Designing an antibody Fv against an avian PH domain

The target comes from a PH domain-containing protein of birds (Neognathae). The site of interest combines several strands, their neighbouring loops and the start of a helix.

Target sequence: MEKKTILEELLLKKSQQKKKISPINYKKRLFVLTKANLSYYEYDKGKKGSKRGSIEIEKIRCVETVNLEESTPPARQYPFQIVYKGGLLYVYATSEESRERWLAALHKGNTIPLCTKIFK

Starting heavy-chain and light-chain variable domains: VH: QITLKESGPTLVKPTQTLTLTCTFSGFSLNKSGLRVSWIRQPPGKALEWLASINHKGRTSNNPSLKSRLTVTKDTSKNQVVLTMTNMDPVDTATYYCARLVQLEFFSYGMDVWGQGTLVTVSS VL: DIQMTQSPSSLSTSVGDRVTITCRASQGIYSFLAWYQQKPGKAPKLLIYAADSLQSGVASRFSGSGSGTDFTFTISSLQPEDVATYFCQQSYDYPFTFGQGTKLEIK

Predicted structure:
Amino acid sequence: MEKKTILEELLLKKSQQKKKISPINYKKRLFVLTKANLSYYEYDKGKKGSKRGSIEIEKIRCVETVNLEESTPPARQYPFQIVYKGGLLYVYATSEESRERWLAALHKGNTIPLCTKIFK
Amino acid sequence: QITLKESGPTLVKPTQTLTLTCTFSGFSLNKSGLRVSWIRQPPGKALEWLASINHKGRTSNNPSLKSRLTVTKDTSKNQVVLTMTNMDPVDTATYYCARLVQLEFFSYGMDVWGQGTLVTVSS
Amino acid sequence: DIQMTQSPSSLSTSVGDRVTITCRASQGIYSFLAWYQQKPGKAPKLLIYAADSLQSGVASRFSGSGSGTDFTFTISSLQPEDVATYFCQQSYDYPFTFGQGTKLEIK
């Protein structure tokens, strides 16, 4: 049950800046969602590589789409973010349809609210 | 077969507004992975990207040209229109439209170009 | 804006020779780089996308490599029909920007 893959797709992951002047890194990662975890792996030339990270679903606070800057290039036009205890995953889907699948899969499980529902 | 063709005036006076039409066939501007771009090339110089428009009509313009550029589309006619205000002799160039397409998951390229149209700006 | 710097500006070499052209980005652009060929009076033709992927219908003597800031375009064995200007283009960030070009001629 918990090991069953709900959604598995390639996303572009924005790395967290360690210093304000550090360059932002964007990495292709294969994201795999199960009932228990959201995990992401190296992905190169059609091959799933080593696991680069994993977040327990119960530690995810919310998910939301992110506003797009006017001059955003095509590769980064479908962003969404996953807010969890300890940080934030900022990712880009390949299409609007892909982004909607991820939001629905994360939210529809009734375990992860939309960030707009959380009082700020 | 995918084709694009630029049409419009070839001679424009300084301060006038240029209007160019890109008419394309072999595809429709109806999917999130497709865009039409405008690019220009002054004689003997580097190419300069001007703008792109997606299937929903959302545009991205080169900031160096800011408010001078307007790009619109007419989906029923398979046309994209570039309007560029306040033309100056330095804007003399060959103007191209090209299909900007998703070639891999996150990689885009201009895979098919029109033949281009030379626009001369002089008094 | 991301500046794309090509080297050399021009190159004259013999049929059958290996040709190498470099392109350097003013900041990291990962593999968001394309190479185009443009013959006089003609529209550009896409040769390489994603830094190292050959476009459909393009001869296998053309290749690309690199990531980050430093990129290389190679013609393994120069043919007479390869006389053209070659340029790189980054698609990492708007505005898309092009290198100034490398004019390739045969001795």

Residues are numbered sequentially along each chain, not by an antibody scheme. Every structure and binding effect here is computed, and none has been measured in a laboratory. Each mutant is made from the template, meaning the best design so far. The first template is the starting Fv, which cannot be placed reliably on the target.

Mutant 1. Problem: Would heavy-chain S32M help or hurt the predicted interaction with the target? Solution: Hurt. This CDR-H1 swap replaces a small polar side chain with a long, oily one. Neither version has a dependable position on the target, so contacts cannot explain the result. The serine stays.

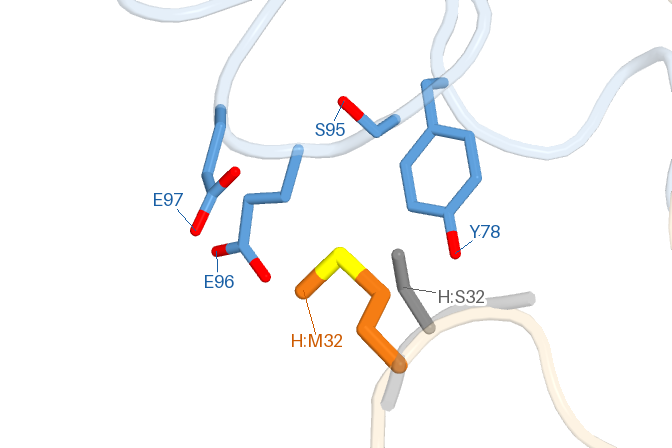
Heavy-chain S32M is shown with target Y78, S95, E96 and E97, with the old side chain gray, the new one orange and the target's residues blue. In every panel, a dashed line is a polar contact in that particular model; the text counts only contacts that most of the models share.

Mutant 2. Problem: After heavy-chain R58E, is the Fv expected to bind more or less avidly? Solution: Less avidly, it seems. The swap turns a positive charge in CDR-H2 into a negative one. The complex remains too uncertain to show why that matters, and the template is unchanged.

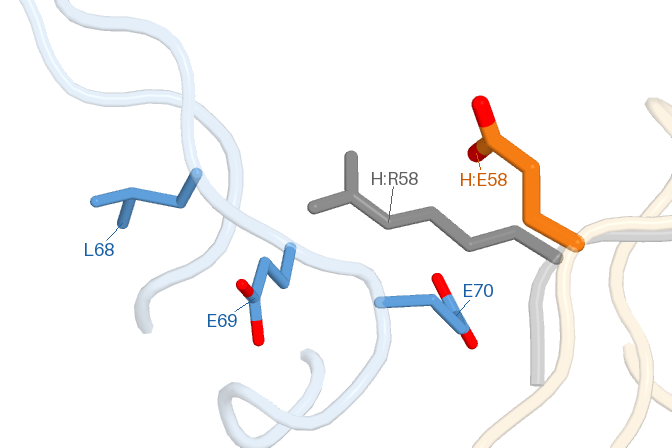
Heavy-chain R58E is shown with target L68, E69 and E70.

Mutant 3. Problem: What's the effect of light-chain Y92F on predicted binding? Solution: Positive. The Fv now settles into a credible pose. In CDR-L3, F92 rests against target Y26 and R76, and its backbone hydrogen-bonds to R76. The swap removes only a hydroxyl, so that polar group may fit poorly here, though there is no trustworthy earlier pose to compare. This mutant becomes the template.

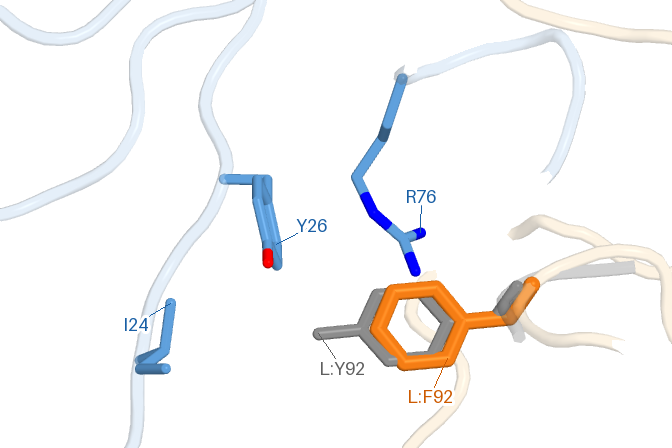
Light-chain Y92F is shown with target I24, Y26 and R76.

Mutant 4. Problem: Would light-chain Y30I help or hurt the modelled interaction? Solution: Neither, really. The CDR-L1 tyrosine hydrogen-bonds to the backbone of target I24 and lies against N25 and Y26, whereas isoleucine meets target Y26 and K28. Elsewhere, heavy-chain Q102 gains a hydrogen bond to the backbone of target T94, heavy-chain K56 loses its salt bridge with target E96, and light-chain Y94 leaves target S71. Gains and losses appear to cancel, and the template keeps its tyrosine.

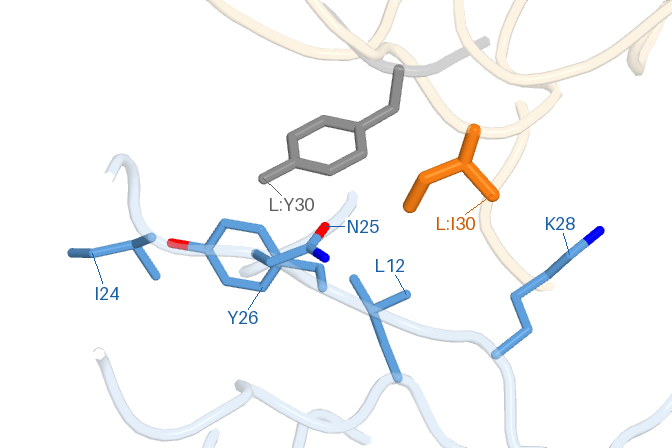
Light-chain Y30I is shown with target I24, N25, Y26 and K28.

Mutant 5. Problem: After heavy-chain F105D, is the Fv predicted to bind more or less avidly? Solution: More avidly, it seems. The CDR-H3 phenylalanine touches target L10 and T94. Aspartate keeps the L10 contact and forms a salt bridge with target K28, so an acid plausibly suits this lysine's neighbourhood better than a ring does. Two hydrogen bonds to the target backbone also appear, from heavy-chain Q102 to T94 and from light-chain Y30 to Y26. The swap is carried forward.

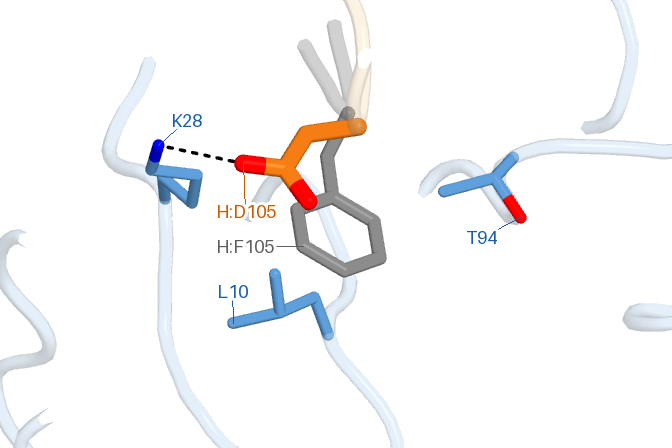
Heavy-chain F105D is shown with target L10, K28 and T94.

Mutant 6. Problem: What's the computed effect of light-chain D93F on binding? Solution: Negative. The CDR-L3 aspartate makes a salt bridge with target R76, while phenylalanine only grazes target P73 and R76. So little packing probably cannot repay the lost charge pair. The aspartate stays.

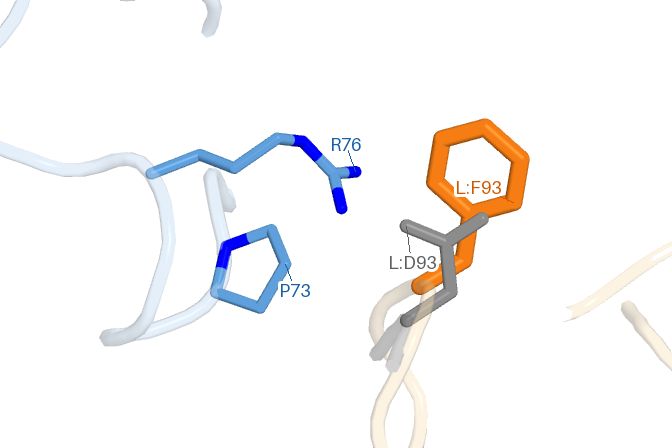
Light-chain D93F is shown with target P73 and R76.

Mutant 7. Problem: Would light-chain Y30V+F32Y help or hurt the predicted interaction? Solution: Hurt. Both swaps lie in CDR-L1. Valine touches target L12, Y26 and K28, but gives up tyrosine's contact with N25 and its hydrogen bond to the Y26 backbone. Either ring at light-chain 32 sits against target A75. Other contacts form, including a hydrogen bond from light-chain S31 to target K28, but two salt bridges vanish: heavy-chain D105 with target K28, and light-chain D52 with target K45. Those losses may explain the decline, although neither swap can be blamed alone. Both are dropped.

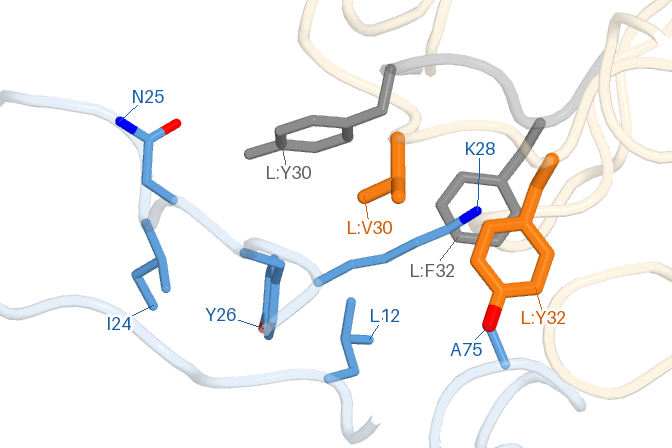
Light-chain Y30V+F32Y is shown with target L12, N25, Y26, K28 and A75.

Mutant 8. Problem: After heavy-chain N54E + light-chain F92L, is the Fv expected to bind more or less avidly? Solution: Apparently neither; predicted binding looks unchanged. Heavy-chain 54, in CDR-H2, has no lasting target contact as either residue. Light-chain L92 keeps the backbone hydrogen bond to target R76 but loses the ring's packing against Y26 and R76, while heavy-chain Y108 picks up target A75. The ring may therefore be dispensable, though the paired swap clouds that reading. The template stands.

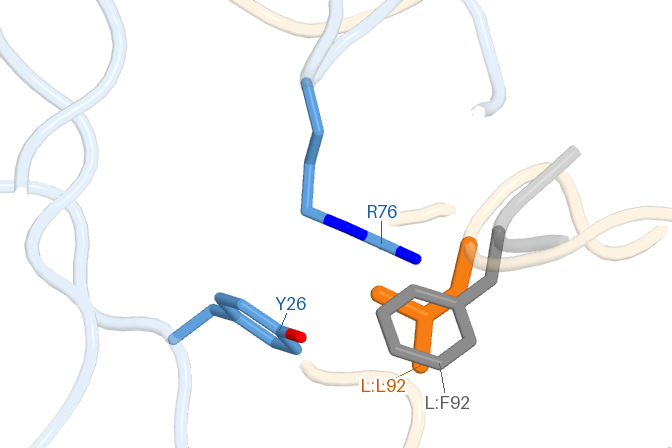
Light-chain F92L is shown with target Y26 and R76.

Mutant 9. Problem: What's the effect of heavy-chain R35Y on modelled binding? Solution: Positive. The CDR-H1 arginine lies against target P74 and hydrogen-bonds to target Q77 and Y78. Tyrosine retains only the proline contact, so the contacts alone do not explain the gain. Aromatic rings often pair well with proline, and shedding a partly buried charge might also help. The swap joins the template.

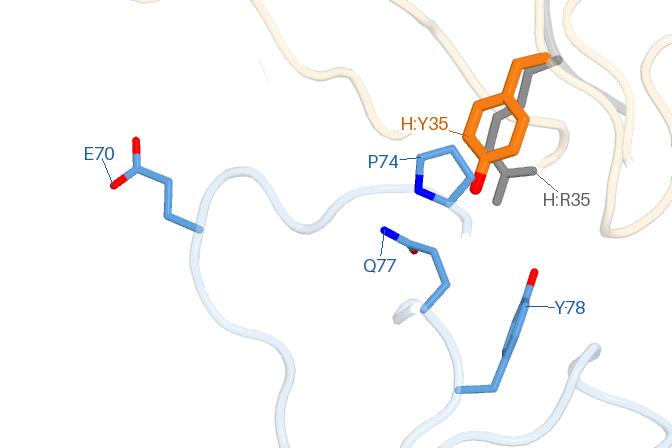
Heavy-chain R35Y is shown with target P74, Q77 and Y78.

Mutant 10. Problem: Would heavy-chain S32D + light-chain S31D help or hurt the computed interaction? Solution: Help. Heavy-chain 32 trades a hydrogen bond with target E97 for bonds to target Y78 and the E96 backbone, and also nestles against Y78. Light-chain 31, in CDR-L1, goes from having no stable partner to a salt bridge with target K28. Heavy-chain D105 loses its own bridge to that lysine, and heavy-chain K56 parts from target E96. The new contacts seem to outweigh these losses, but the credit cannot be divided. Both swaps are kept.

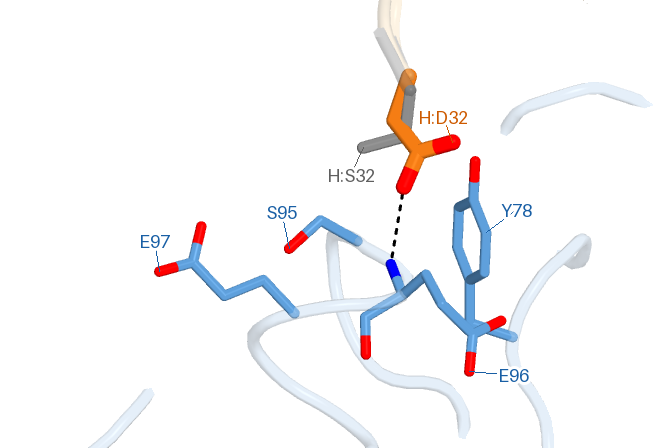
Heavy-chain S32D is shown with target Y78, E96 and E97.

Mutant 11. Problem: After heavy-chain G33M + light-chain Y30I, is the Fv predicted to bind more or less avidly? Solution: More avidly, it seems. The CDR-H1 glycine merely brushes target Y78, whereas methionine hydrogen-bonds to it through its own backbone and leans on target S95. Light-chain I30 still touches target Y26 but gives up hydrogen bonds to N25 and the backbones of I24 and Y26. Heavy-chain D105 also gains contact with target T94, and light-chain F32 with target K28. Y30I alone makes little difference in mutant 4, which points toward the methionine, but the template has changed since then. Both swaps go forward.

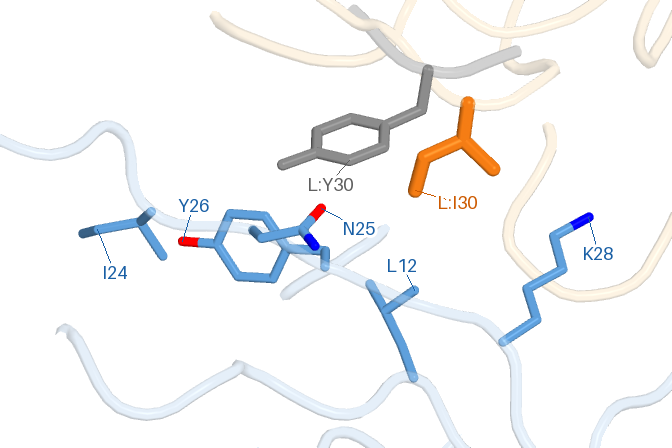
Light-chain Y30I is shown with target I24, N25, Y26 and K28.

Mutant 12. Problem: What's the predicted effect of heavy-chain L100N on binding? Solution: Negative, and strongly so. The CDR-H3 leucine hardly reaches target P74, yet with asparagine the Fv can no longer be placed reliably. So faint a contact does not account for the damage. Perhaps the hydrophobic side chain supports the shape of the loop. The leucine stays.

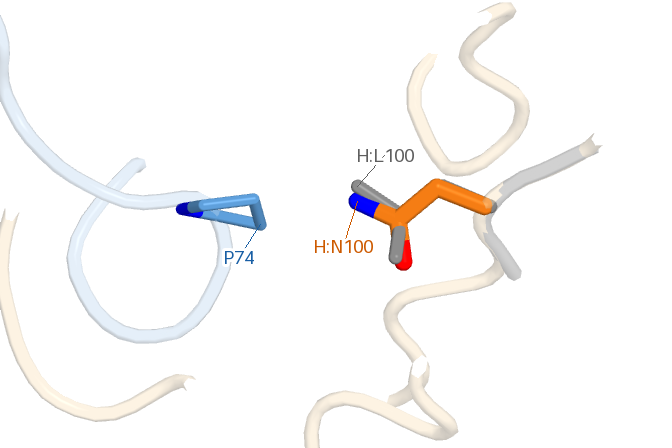
Heavy-chain L100N is shown with target P74, with the mutant laid onto the earlier design's pose.

Mutant 13. Problem: Would light-chain D93R help or hurt the modelled interaction? Solution: Hurt. The salt bridge with target R76 gives way to two positive charges close together, which presumably repel. Taken with mutant 6, this suggests that the negative charge is what counts at this position. The template is unchanged.

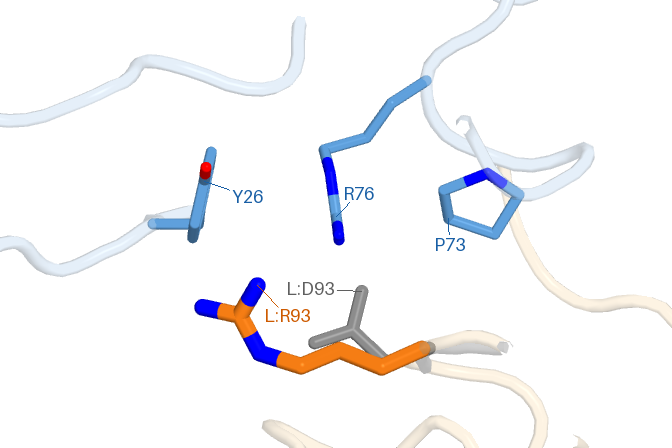
Light-chain D93R is shown with target Y26, P73 and R76.

Mutant 14. Problem: After heavy-chain F106A, is the Fv expected to bind more or less avidly? Solution: Far less avidly, it seems. This CDR-H3 ring nests among target L10, L11, L12, K28, Y92, A93 and T94. Alanine holds no consistent contact, the pose shifts, and heavy-chain D105 leaves target T94. The ring likely anchors the Fv on a largely hydrophobic patch that a methyl group cannot cover. The phenylalanine stays.

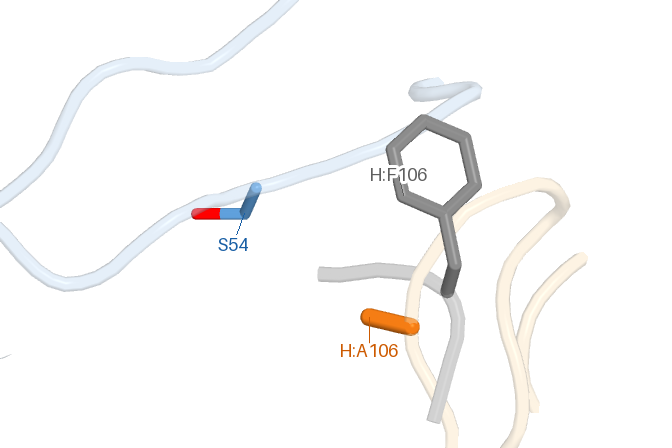
Heavy-chain F106A is shown with target S54, with the old binder laid onto the new pose.

The best design overall is mutant 11, which carries heavy-chain S32D+G33M+R35Y+F105D and light-chain Y30I+S31D+Y92F. Its predicted binding is far better than that of the starting Fv, and its interface is modelled with confidence.

Final sequences: VH: QITLKESGPTLVKPTQTLTLTCTFSGFSLNKDMLYVSWIRQPPGKALEWLASINHKGRTSNNPSLKSRLTVTKDTSKNQVVLTMTNMDPVDTATYYCARLVQLEDFSYGMDVWGQGTLVTVSS VL: DIQMTQSPSSLSTSVGDRVTITCRASQGIIDFLAWYQQKPGKAPKLLIYAADSLQSGVASRFSGSGSGTDFTFTISSLQPEDVATYFCQQSFDYPFTFGQGTKLEIK

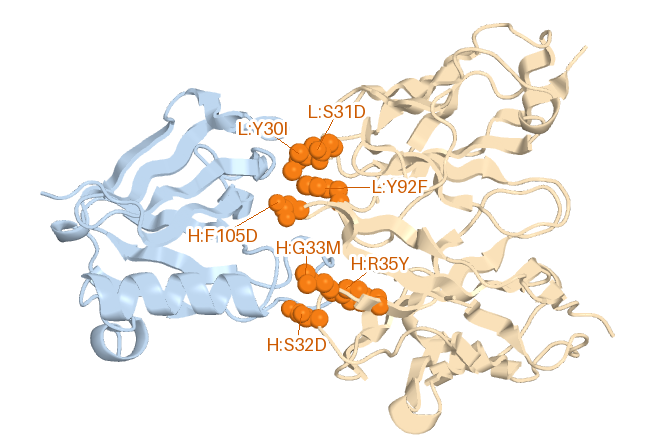
The whole final complex is shown with the target pale blue, the binder pale orange and the side chains that differ from the start as orange spheres.

What, then, does this target want from a binder? The predictions favor a large hydrophobic anchor, heavy-chain F106, on the strands around target L10, L12 and Y92, together with leucine at heavy-chain 100 in the same loop. They also favor aromatic rings around target P74, supplied by heavy-chain Y35 and Y108 and light-chain Y94 and F96. Nonpolar light-chain I30 and F92 meet target Y26, and both positions appear to allow some variation.

Around this packing, the predictions favor complementary charges. Light-chain D93 pairs with target R76, light-chain D31 with target K28, and both light-chain D52 and heavy-chain E104 with target K45. Heavy-chain K66, in the framework, answers target E70. Near target Y78 and the start of the helix, the favored arrangement is a short hydrogen-bonding side chain at heavy-chain 32 beside methionine at 33, although both final residues arrive in paired swaps.

Above all, the predictions argue against cutting heavy-chain F106 down to alanine or replacing heavy-chain L100 with polar asparagine. They also disfavor losing the acid at light-chain 93, and placing tyrosine at light-chain 92, methionine at heavy-chain 32 or glutamate at heavy-chain 58.